# Fitting a nanobody to DNA topoisomerase IV

The site on this target, a Bacteroidota DNA topoisomerase IV sequence that may represent a single domain, poses a problem of mixed chemistry. Its strands display aliphatic and aromatic side chains among charged ones, so a binder has to cover greasy surface without stranding polar groups away from water.

Target sequence: MRFFYLLLLLTLLSCYSTTRNCKDFKTGEFYSEVIIGDVLYKSTFSRSKNLQVEIYNKKTDSSQLRWINDCEVVFKTINPKNMAEQKDIHLKILTTTDSSYTYEYSYVGEIKKQKGIAYRVK

Starting nanobody (VHH): QLQLVESGGGLVQAGGSLRLSCTASGSVILMGWFRQGPGKEREFVAYINFDDGSIYYADSVKGRFTISRDNAKNTLYLQMNSLKSEDTAVYYCAAVERRAPFPFRVWGKGTRVTVSS

Computed backbone of the complex, before any changes:
Amino acid sequence: MRFFYLLLLLTLLSCYSTTRNCKDFKTGEFYSEVIIGDVLYKSTFSRSKNLQVEIYNKKTDSSQLRWINDCEVVFKTINPKNMAEQKDIHLKILTTTDSSYTYEYSYVGEIKKQKGIAYRVK
Amino acid sequence: QLQLVESGGGLVQAGGSLRLSCTASGSVILMGWFRQGPGKEREFVAYINFDDGSIYYADSVKGRFTISRDNAKNTLYLQMNSLKSEDTAVYYCAAVERRAPFPFRVWGKGTRVTVSS
Repeated sequence: MRFFYLLLLLTLLSCYSTTRNCKDFKTGEFYSEVIIGDVLYKSTFSRSKNLQVEIYNKKTDSSQLRWINDCEVVFKTINPKNMAEQKDIHLKILTTTDSSYTYEYSYVGEIKKQKGIAYRVK
Repeated sequence: QLQLVESGGGLVQAGGSLRLSCTASGSVILMGWFRQGPGKEREFVAYINFDDGSIYYADSVKGRFTISRDNAKNTLYLQMNSLKSEDTAVYYCAAVERRAPFPFRVWGKGTRVTVSS
């Protein structure tokens, strides 16, 4: 298994000026990756102006989006299935390239942030 | 918010066995165990993918530790056999919460395992 692809990508981002072009990521089709131990977890989603639809393991989840500014957005789950899904999520885009962005997110009202990276499919 | 509650830690003699449990309060994608020995960085031990059932172990525990789950109780187990002094650590349950659109990584408070010679 190759953590080096993510390390190499981070190295390339370190070579760039940290210019955010968050508007390019308000719509489109994307996937994101999360590494836990040595295992890569991957999900795909589509985003429009006020809606994100995520597909994982043949299940579909939808969120209403409210952009606070070009780089920050709040997600509200549509038809929440449990108490965790009733809490909104705040996401902030941290860095961008032409085809990817890094971000941090948390439940609204919580201080601890988690981070991720997403890649444009098309 | 996903909650993880560990139990089963304690003092055990080298060569002995111990079983850890971790119960999750909600839906998870992955659950597993990490450990942190004295003065060491946290290291991966084992995990299970709740969607496809695949299991992964760190090389240091293969053949001695077995991870398993009880879906009805939303509970993860770690059976630790042939324990060695280097297995002494705080063992943390960890999970990836099933929460669209983002996975939330969640840590338990940990349970201490001490292996005496």

Numbering runs sequentially along each chain and follows no antibody scheme. All structures and binding outcomes here are computed, and none is an experimental measurement. Each step makes one or more replacements in the incumbent, the best design so far.

## 1. Y47→L

Relative to the incumbent, Y47→L seems to leave predicted complex formation unaffected. The tyrosine rests on target V39, while leucine touches both V39 and I36, so an aliphatic side chain appears adequate in this pose. The starting design stays.

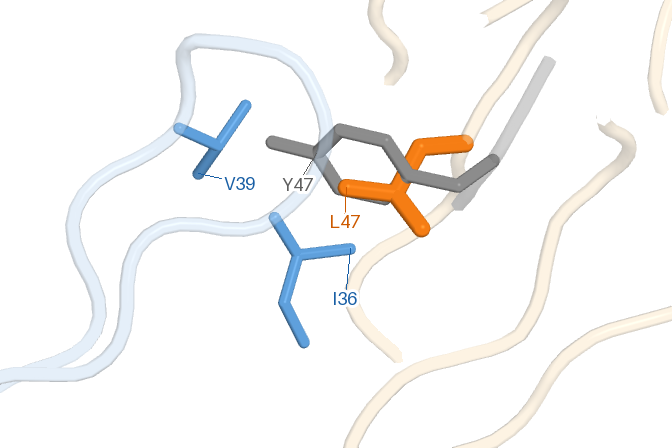
Y47→L beside target I36 and V39, with the old side chain gray, the new one orange and target residues blue. Here and below, any dashes link polar atoms that lie close in one sampled model; a bond that most other predictions lack is treated as absent in the text.

## 2. R105→Y

The R105→Y variant is assessed here, and its modelled binding is on par with the incumbent's. Tyrosine reproduces the arginine's packing against target V34 and I36 and its backbone hydrogen bond to target Q114. The positive charge looks dispensable, though the replacement is not kept.

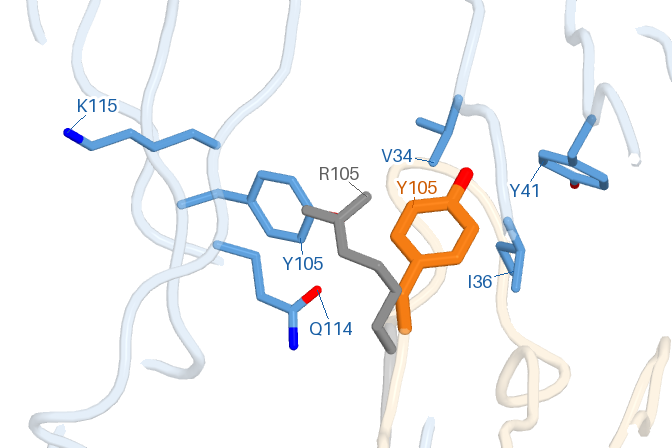
R105→Y with target V34, I36 and Q114.

## 3. R105→G

R105→G is evaluated. Predicted verdict: neutral. Glycine gives up target V34 and I36, and its backbone bonds to target K112 instead of Q114. Binder P103 picks up the I36 contact, which may compensate. The incumbent is unchanged.

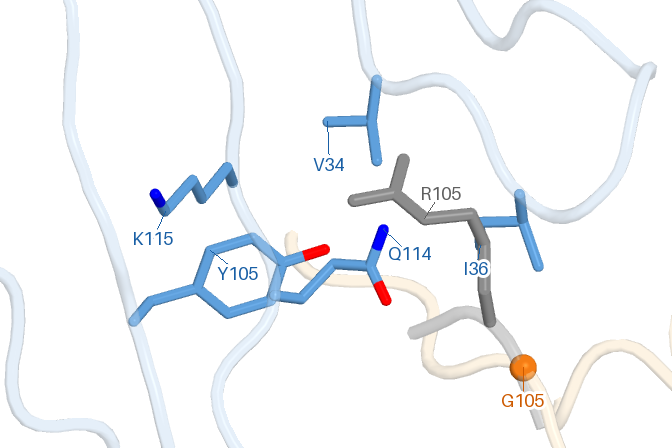
R105→G with target V34, I36 and Q114.

## 4. R98→F, A100→Y and F104→G

Together, R98→F, A100→Y and F104→G render the binder far less potent in predicted binding. Beforehand, binder R98 has no stable partner, A100 touches target D61, and F104 lies against target I89, Y105, S106, Y107 and Q114. The variant cannot be placed reliably. Removing the well-packed ring is a plausible cause, but no replacement is isolated, and all are dropped.

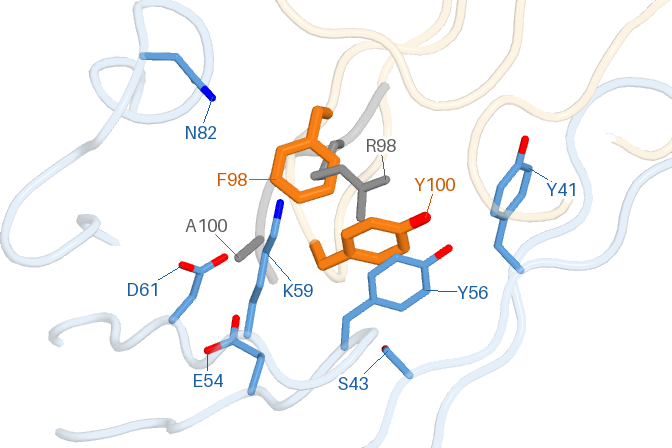
A100→Y and R98→F near target Y41, E54, Y56 and D61.

## 5. E97→D

From what the model says, E97→D likely diminishes binding greatly. The glutamate hydrogen-bonds to target Y107, whereas the aspartate variant finds no dependable binding geometry. Charge is conserved, so the side chain's shorter reach probably matters. Binder E97 stays.

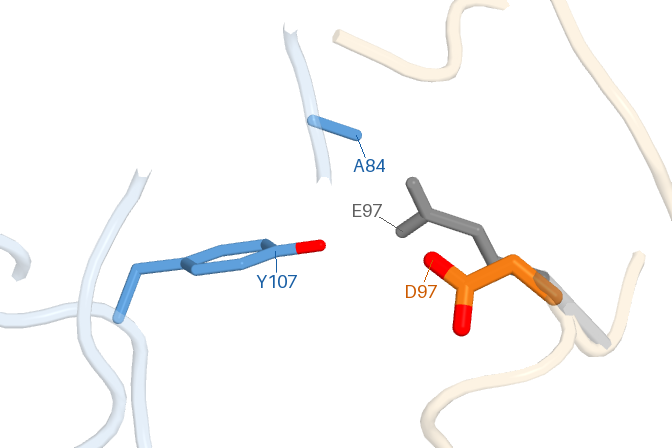
E97→D, laid onto the earlier design's pose, with target A84 and Y107.

## 6. R99→F

R99→F, applied to this binder, is predicted to yield a much looser complex. The arginine hydrogen-bonds to target T77 and the backbone of A84 and K87, while packing against A84, E85, I89 and Y107. With phenylalanine, the binder's placement becomes uncertain. The ring cannot donate those bonds, and presumably nothing else in this variant makes up for them. It is discarded.

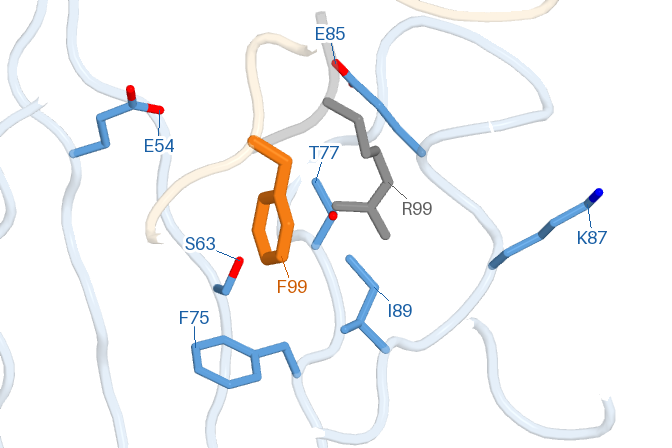
R99→F among target T77, E85, K87 and I89.

## 7. R105→E

Relative to the incumbent, R105→E seems to favor complex formation in the model. Glutamate keeps target I36 but loses V34 and the backbone bond to Q114. Elsewhere, binder V96 reaches target Y41, and binder P101 trades target F75 for E54.

These contacts do not clearly explain the gain. Since tyrosine and glycine are neutral here, negative charge near target K112 and K115 may help, although no salt bridge appears. This variant becomes the incumbent.

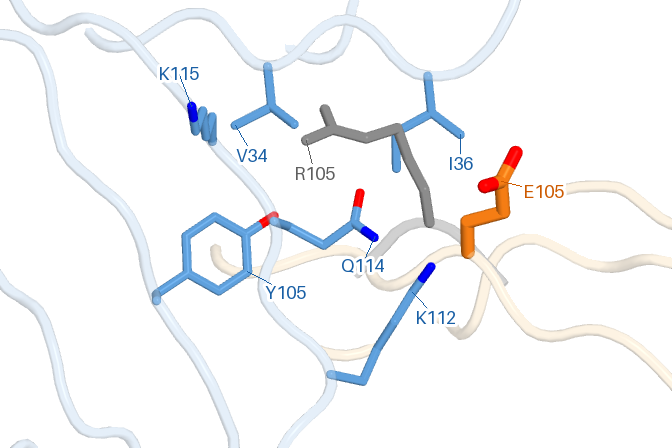
R105→E with target I36, K112, Q114 and K115.

## 8. I29→T, F102→L and F104→R

The variant with I29→T, F102→L and F104→R has much weaker computed binding than the incumbent. Threonine still touches target Y41. In a shifted pose, however, binder residue 102 leaves target F75, I89, L91 and Y105 for S32 and Y103. Binder R104 hydrogen-bonds to target Y105 and Q114 but abandons I89, S106 and Y107. The new bonds apparently cannot repay the lost hydrophobic burial, though blame cannot be apportioned. None is kept.

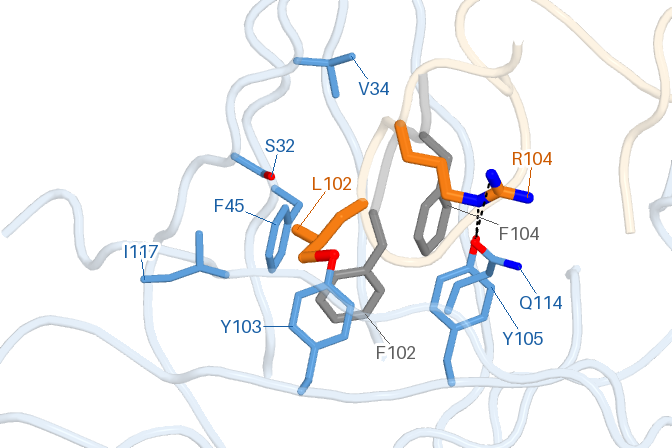
F104→R and F102→L, with the old binder laid onto the new pose, near target S32, Y103, Y105 and Q114.

## 9. R99→L, A100→Y and F104→Y

R99→L, A100→Y and F104→Y are evaluated together. Predicted verdict: gain. The pose moves, and binder L99 settles on target Y41, away from the arginine's former partners. Binder Y100 covers target S43, E54 and Y56, where alanine reaches only Y56. Binder Y104 keeps target S106 and Y107, loses I89, Y105 and Q114, and hydrogen-bonds to E110.

In this design, binder R98 bonds to target T77 and the A84 backbone. That handover may explain why losing R99 is tolerated here but not in step 6. No single replacement can be credited, and all three enter the incumbent.

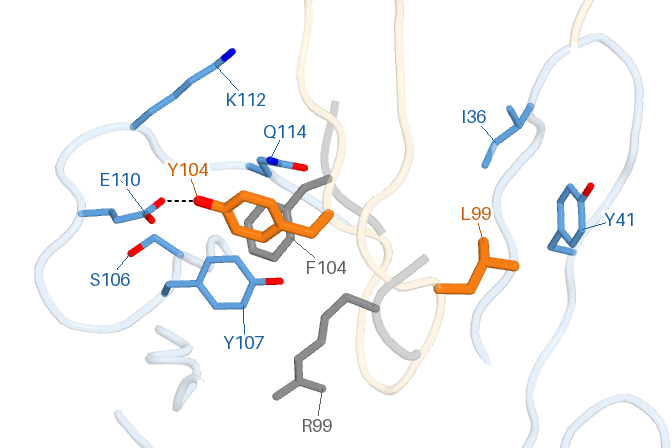
F104→Y and R99→L with target Y41, S106, Y107 and E110.

## 10. P103→W

P103→W renders the binder less potent at binding the target, as modelled. Tryptophan retains proline's contact with target V34 and backbone bond to target Y105, and adds I36 and Y41. However, binder L30 and Y47 lose contacts around target I36 and G37. The bulky indole may displace its neighbors, or the loop may need proline's rigidity. Proline stays.

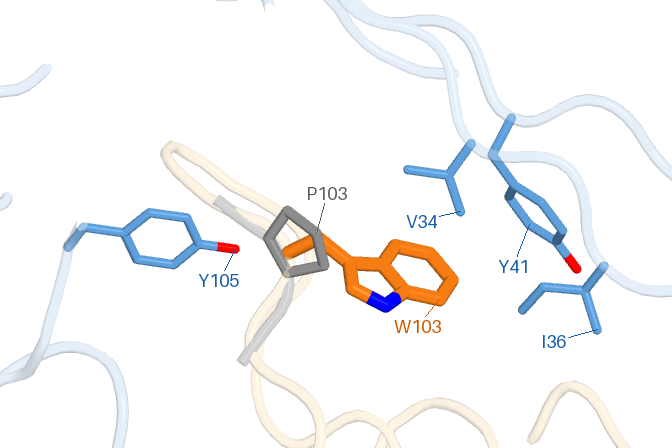
P103→W with target V34, I36, Y41 and Y105.

## 11. Y47→A

According to the model, Y47→A likely diminishes binding. In the incumbent's pose, this tyrosine lies against target I36, G37 and V39 and hydrogen-bonds to Y41 and the I36 backbone. Alanine makes no lasting contact and is not adopted. Given the tolerance for leucine in the earlier pose, bulk may matter more than the hydroxyl.

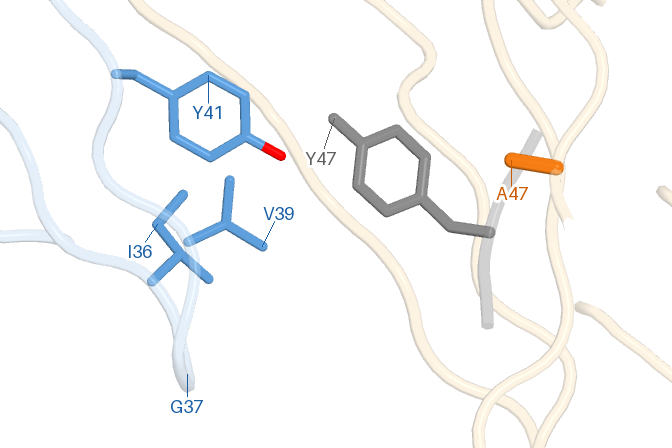
Y47→A with target I36, G37, V39 and Y41.

## 12. Y56→I, R98→K and Y104→K

Applying Y56→I, R98→K and Y104→K yields what is expected to be a far looser binder. The pose shifts, and binder residue 56 loses target V39. Binder K98 leaves the arginine's site at target T77 and A84 to bond with Y41 and form a salt bridge with E54. Binder K104 pairs with target E110 but also approaches the like-charged K87. New salt bridges seem insufficient to offset the combined disruption, and the incumbent stands.

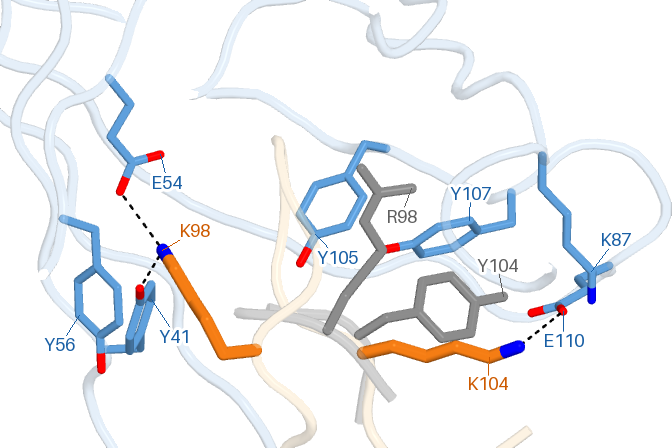
R98→K and Y104→K with target Y41, E54, K87 and E110.

## 13. Y100→F

Compared with the incumbent, Y100→F seems to disfavor modelled complex formation. Phenylalanine keeps target E54 but exchanges S43 and Y56 for D61, and binder L99 loses target Y41. The hydroxyl may help seat the ring on this partly polar patch, although it shows no specific hydrogen bond. Tyrosine is retained.

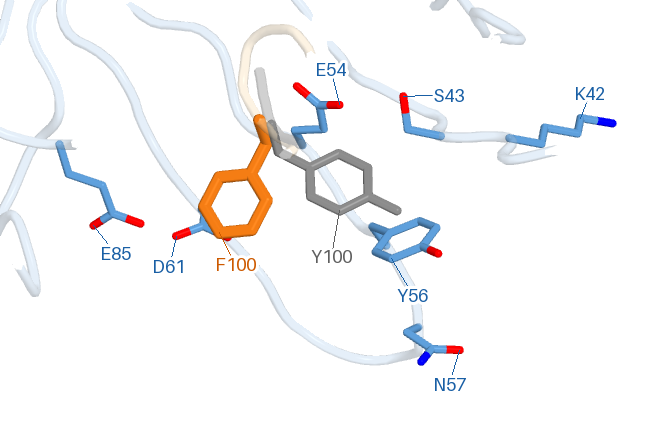
Y100→F with target S43, E54, Y56 and D61.

## 14. N49→L

The N49→L variant is assessed, and its predicted binding is weaker than the incumbent's. Both side chains only graze target Y41. Binder L30 loses its contact with that tyrosine, but the contacts otherwise offer little explanation. Asparagine stays.

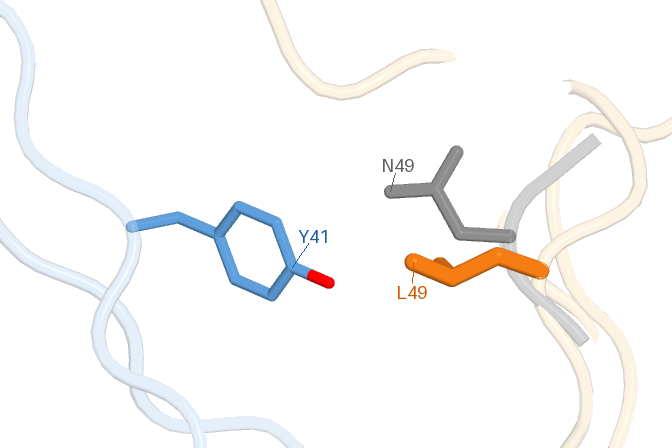
N49→L beside target Y41.

## 15. Y100→G

Y100→G is evaluated. Predicted verdict: a large loss. Glycine merely brushes target S43 and Y56, the pose changes, and binder Q1, L30 and F44 lose target E110, I36 and G37, respectively. Read alongside the milder loss with phenylalanine, this suggests that the ring braces the interface and the hydroxyl refines its fit. The incumbent holds.

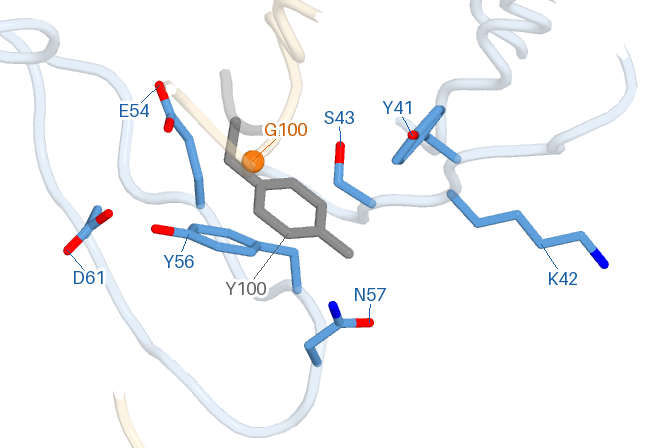
Y100→G with target S43, E54 and Y56.

## 16. Y104→I

Y104→I renders the binder more potent in predicted binding. Isoleucine gives up target S106 and the hydrogen bond to E110, and sits against target Y105 and Y107. Binder Y47 also loses its bond to the target I36 backbone. A branched hydrocarbon fitted against the two rings may be worth more than polar bonds that compete with water. I104 joins the incumbent.

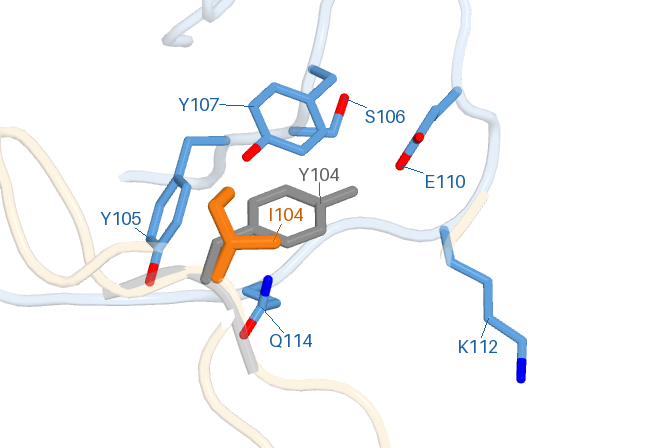
Y104→I with target Y105, Y107 and E110.

## 17. L99→R, F102→L and I104→F

From what the model says, combining L99→R, F102→L and I104→F likely diminishes binding. The restored arginine stays on target Y41 and bonds to the K42 backbone, without regaining its original site. Binder F104 adds target I89 and S106, while binder L102 keeps target Y103 and Y105 but loses F75, I89 and L91. That loss echoes step 8, though neither step isolates F102→L. The set is dropped.

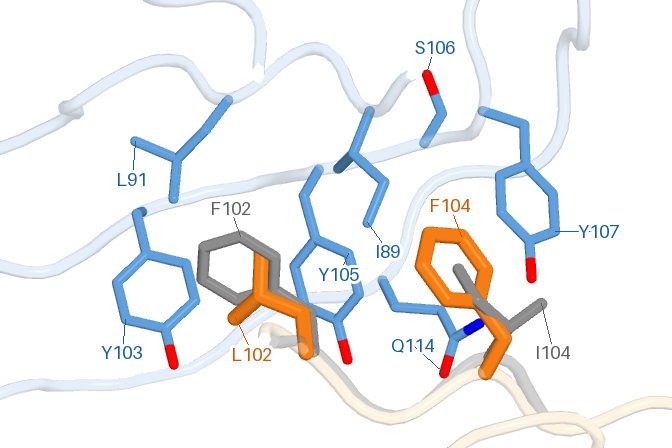
F102→L and I104→F with target I89, L91, Y103, Y105 and Y107.

## 18. P103→W

P103→W, applied to the present incumbent, yields a much looser binder in the prediction. Tryptophan again adds target I36 and Y41 to proline's contacts, but now binder R98 loses target Y107 and binder L99 loses target Y41. As in step 10, extra local contact seems to come at the neighbors' expense. Proline remains.

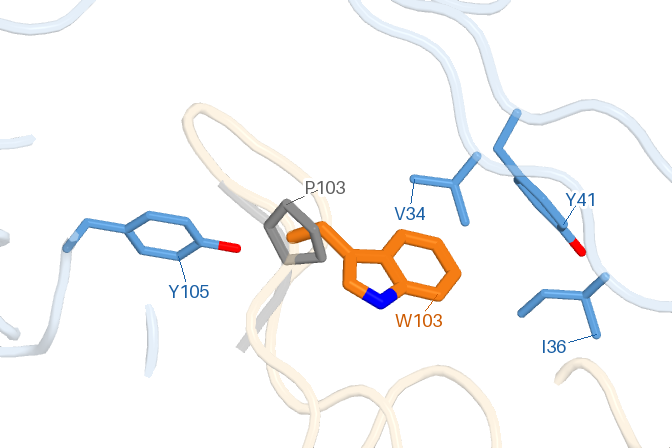
P103→W among target V34, I36, Y41 and Y105.

## The resulting design

The best design is the incumbent from step 16, carrying R99→L, A100→Y, F104→I and R105→E relative to the start. It is predicted to bind far better than the starting nanobody, with moderate confidence in the modelled interface.

Final sequence: QLQLVESGGGLVQAGGSLRLSCTASGSVILMGWFRQGPGKEREFVAYINFDDGSIYYADSVKGRFTISRDNAKNTLYLQMNSLKSEDTAVYYCAAVERLYPFPIEVWGKGTRVTVSS

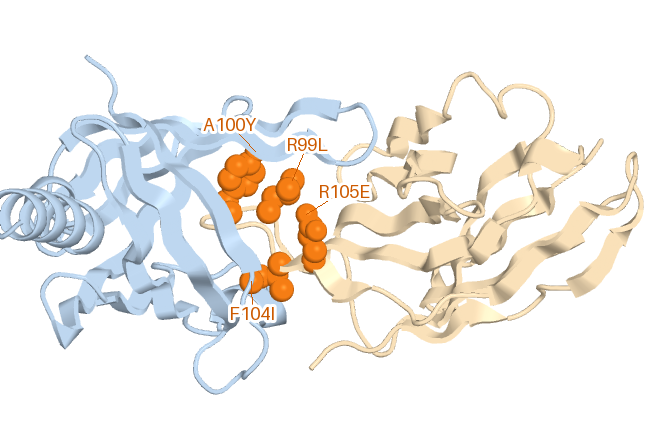
The final complex, with the target pale blue, the binder pale orange and side chains that differ from the start as orange spheres.

## What this target wants

The predictions favor an interface carried by binder residues 97 to 105. Its hydrophobic center is binder F102 against target F75, I89, L91, Y103 and Y105, followed by a compact proline at 103 and a nonpolar side chain at 104, where isoleucine outperforms tyrosine. Position 100 prefers tyrosine over phenylalanine or glycine for covering target S43 and Y56.

Around that center, the model favors a full-length glutamate at 97, another glutamate at 105, and an arginine reaching target T77 and the backbone of A84 and K87. That arginine can come from position 99 or, with leucine there in the shifted pose, from 98. Outside the loop, the binder does best with a sizeable side chain at 47 and with asparagine rather than leucine at 49.

The predictions argue against shortening E97, stripping the side chain from 47 or 100, and placing tryptophan at 103. Leucine at 102 and glycine or a positive charge at 104 also look unfavorable, though that evidence comes only from combined replacements.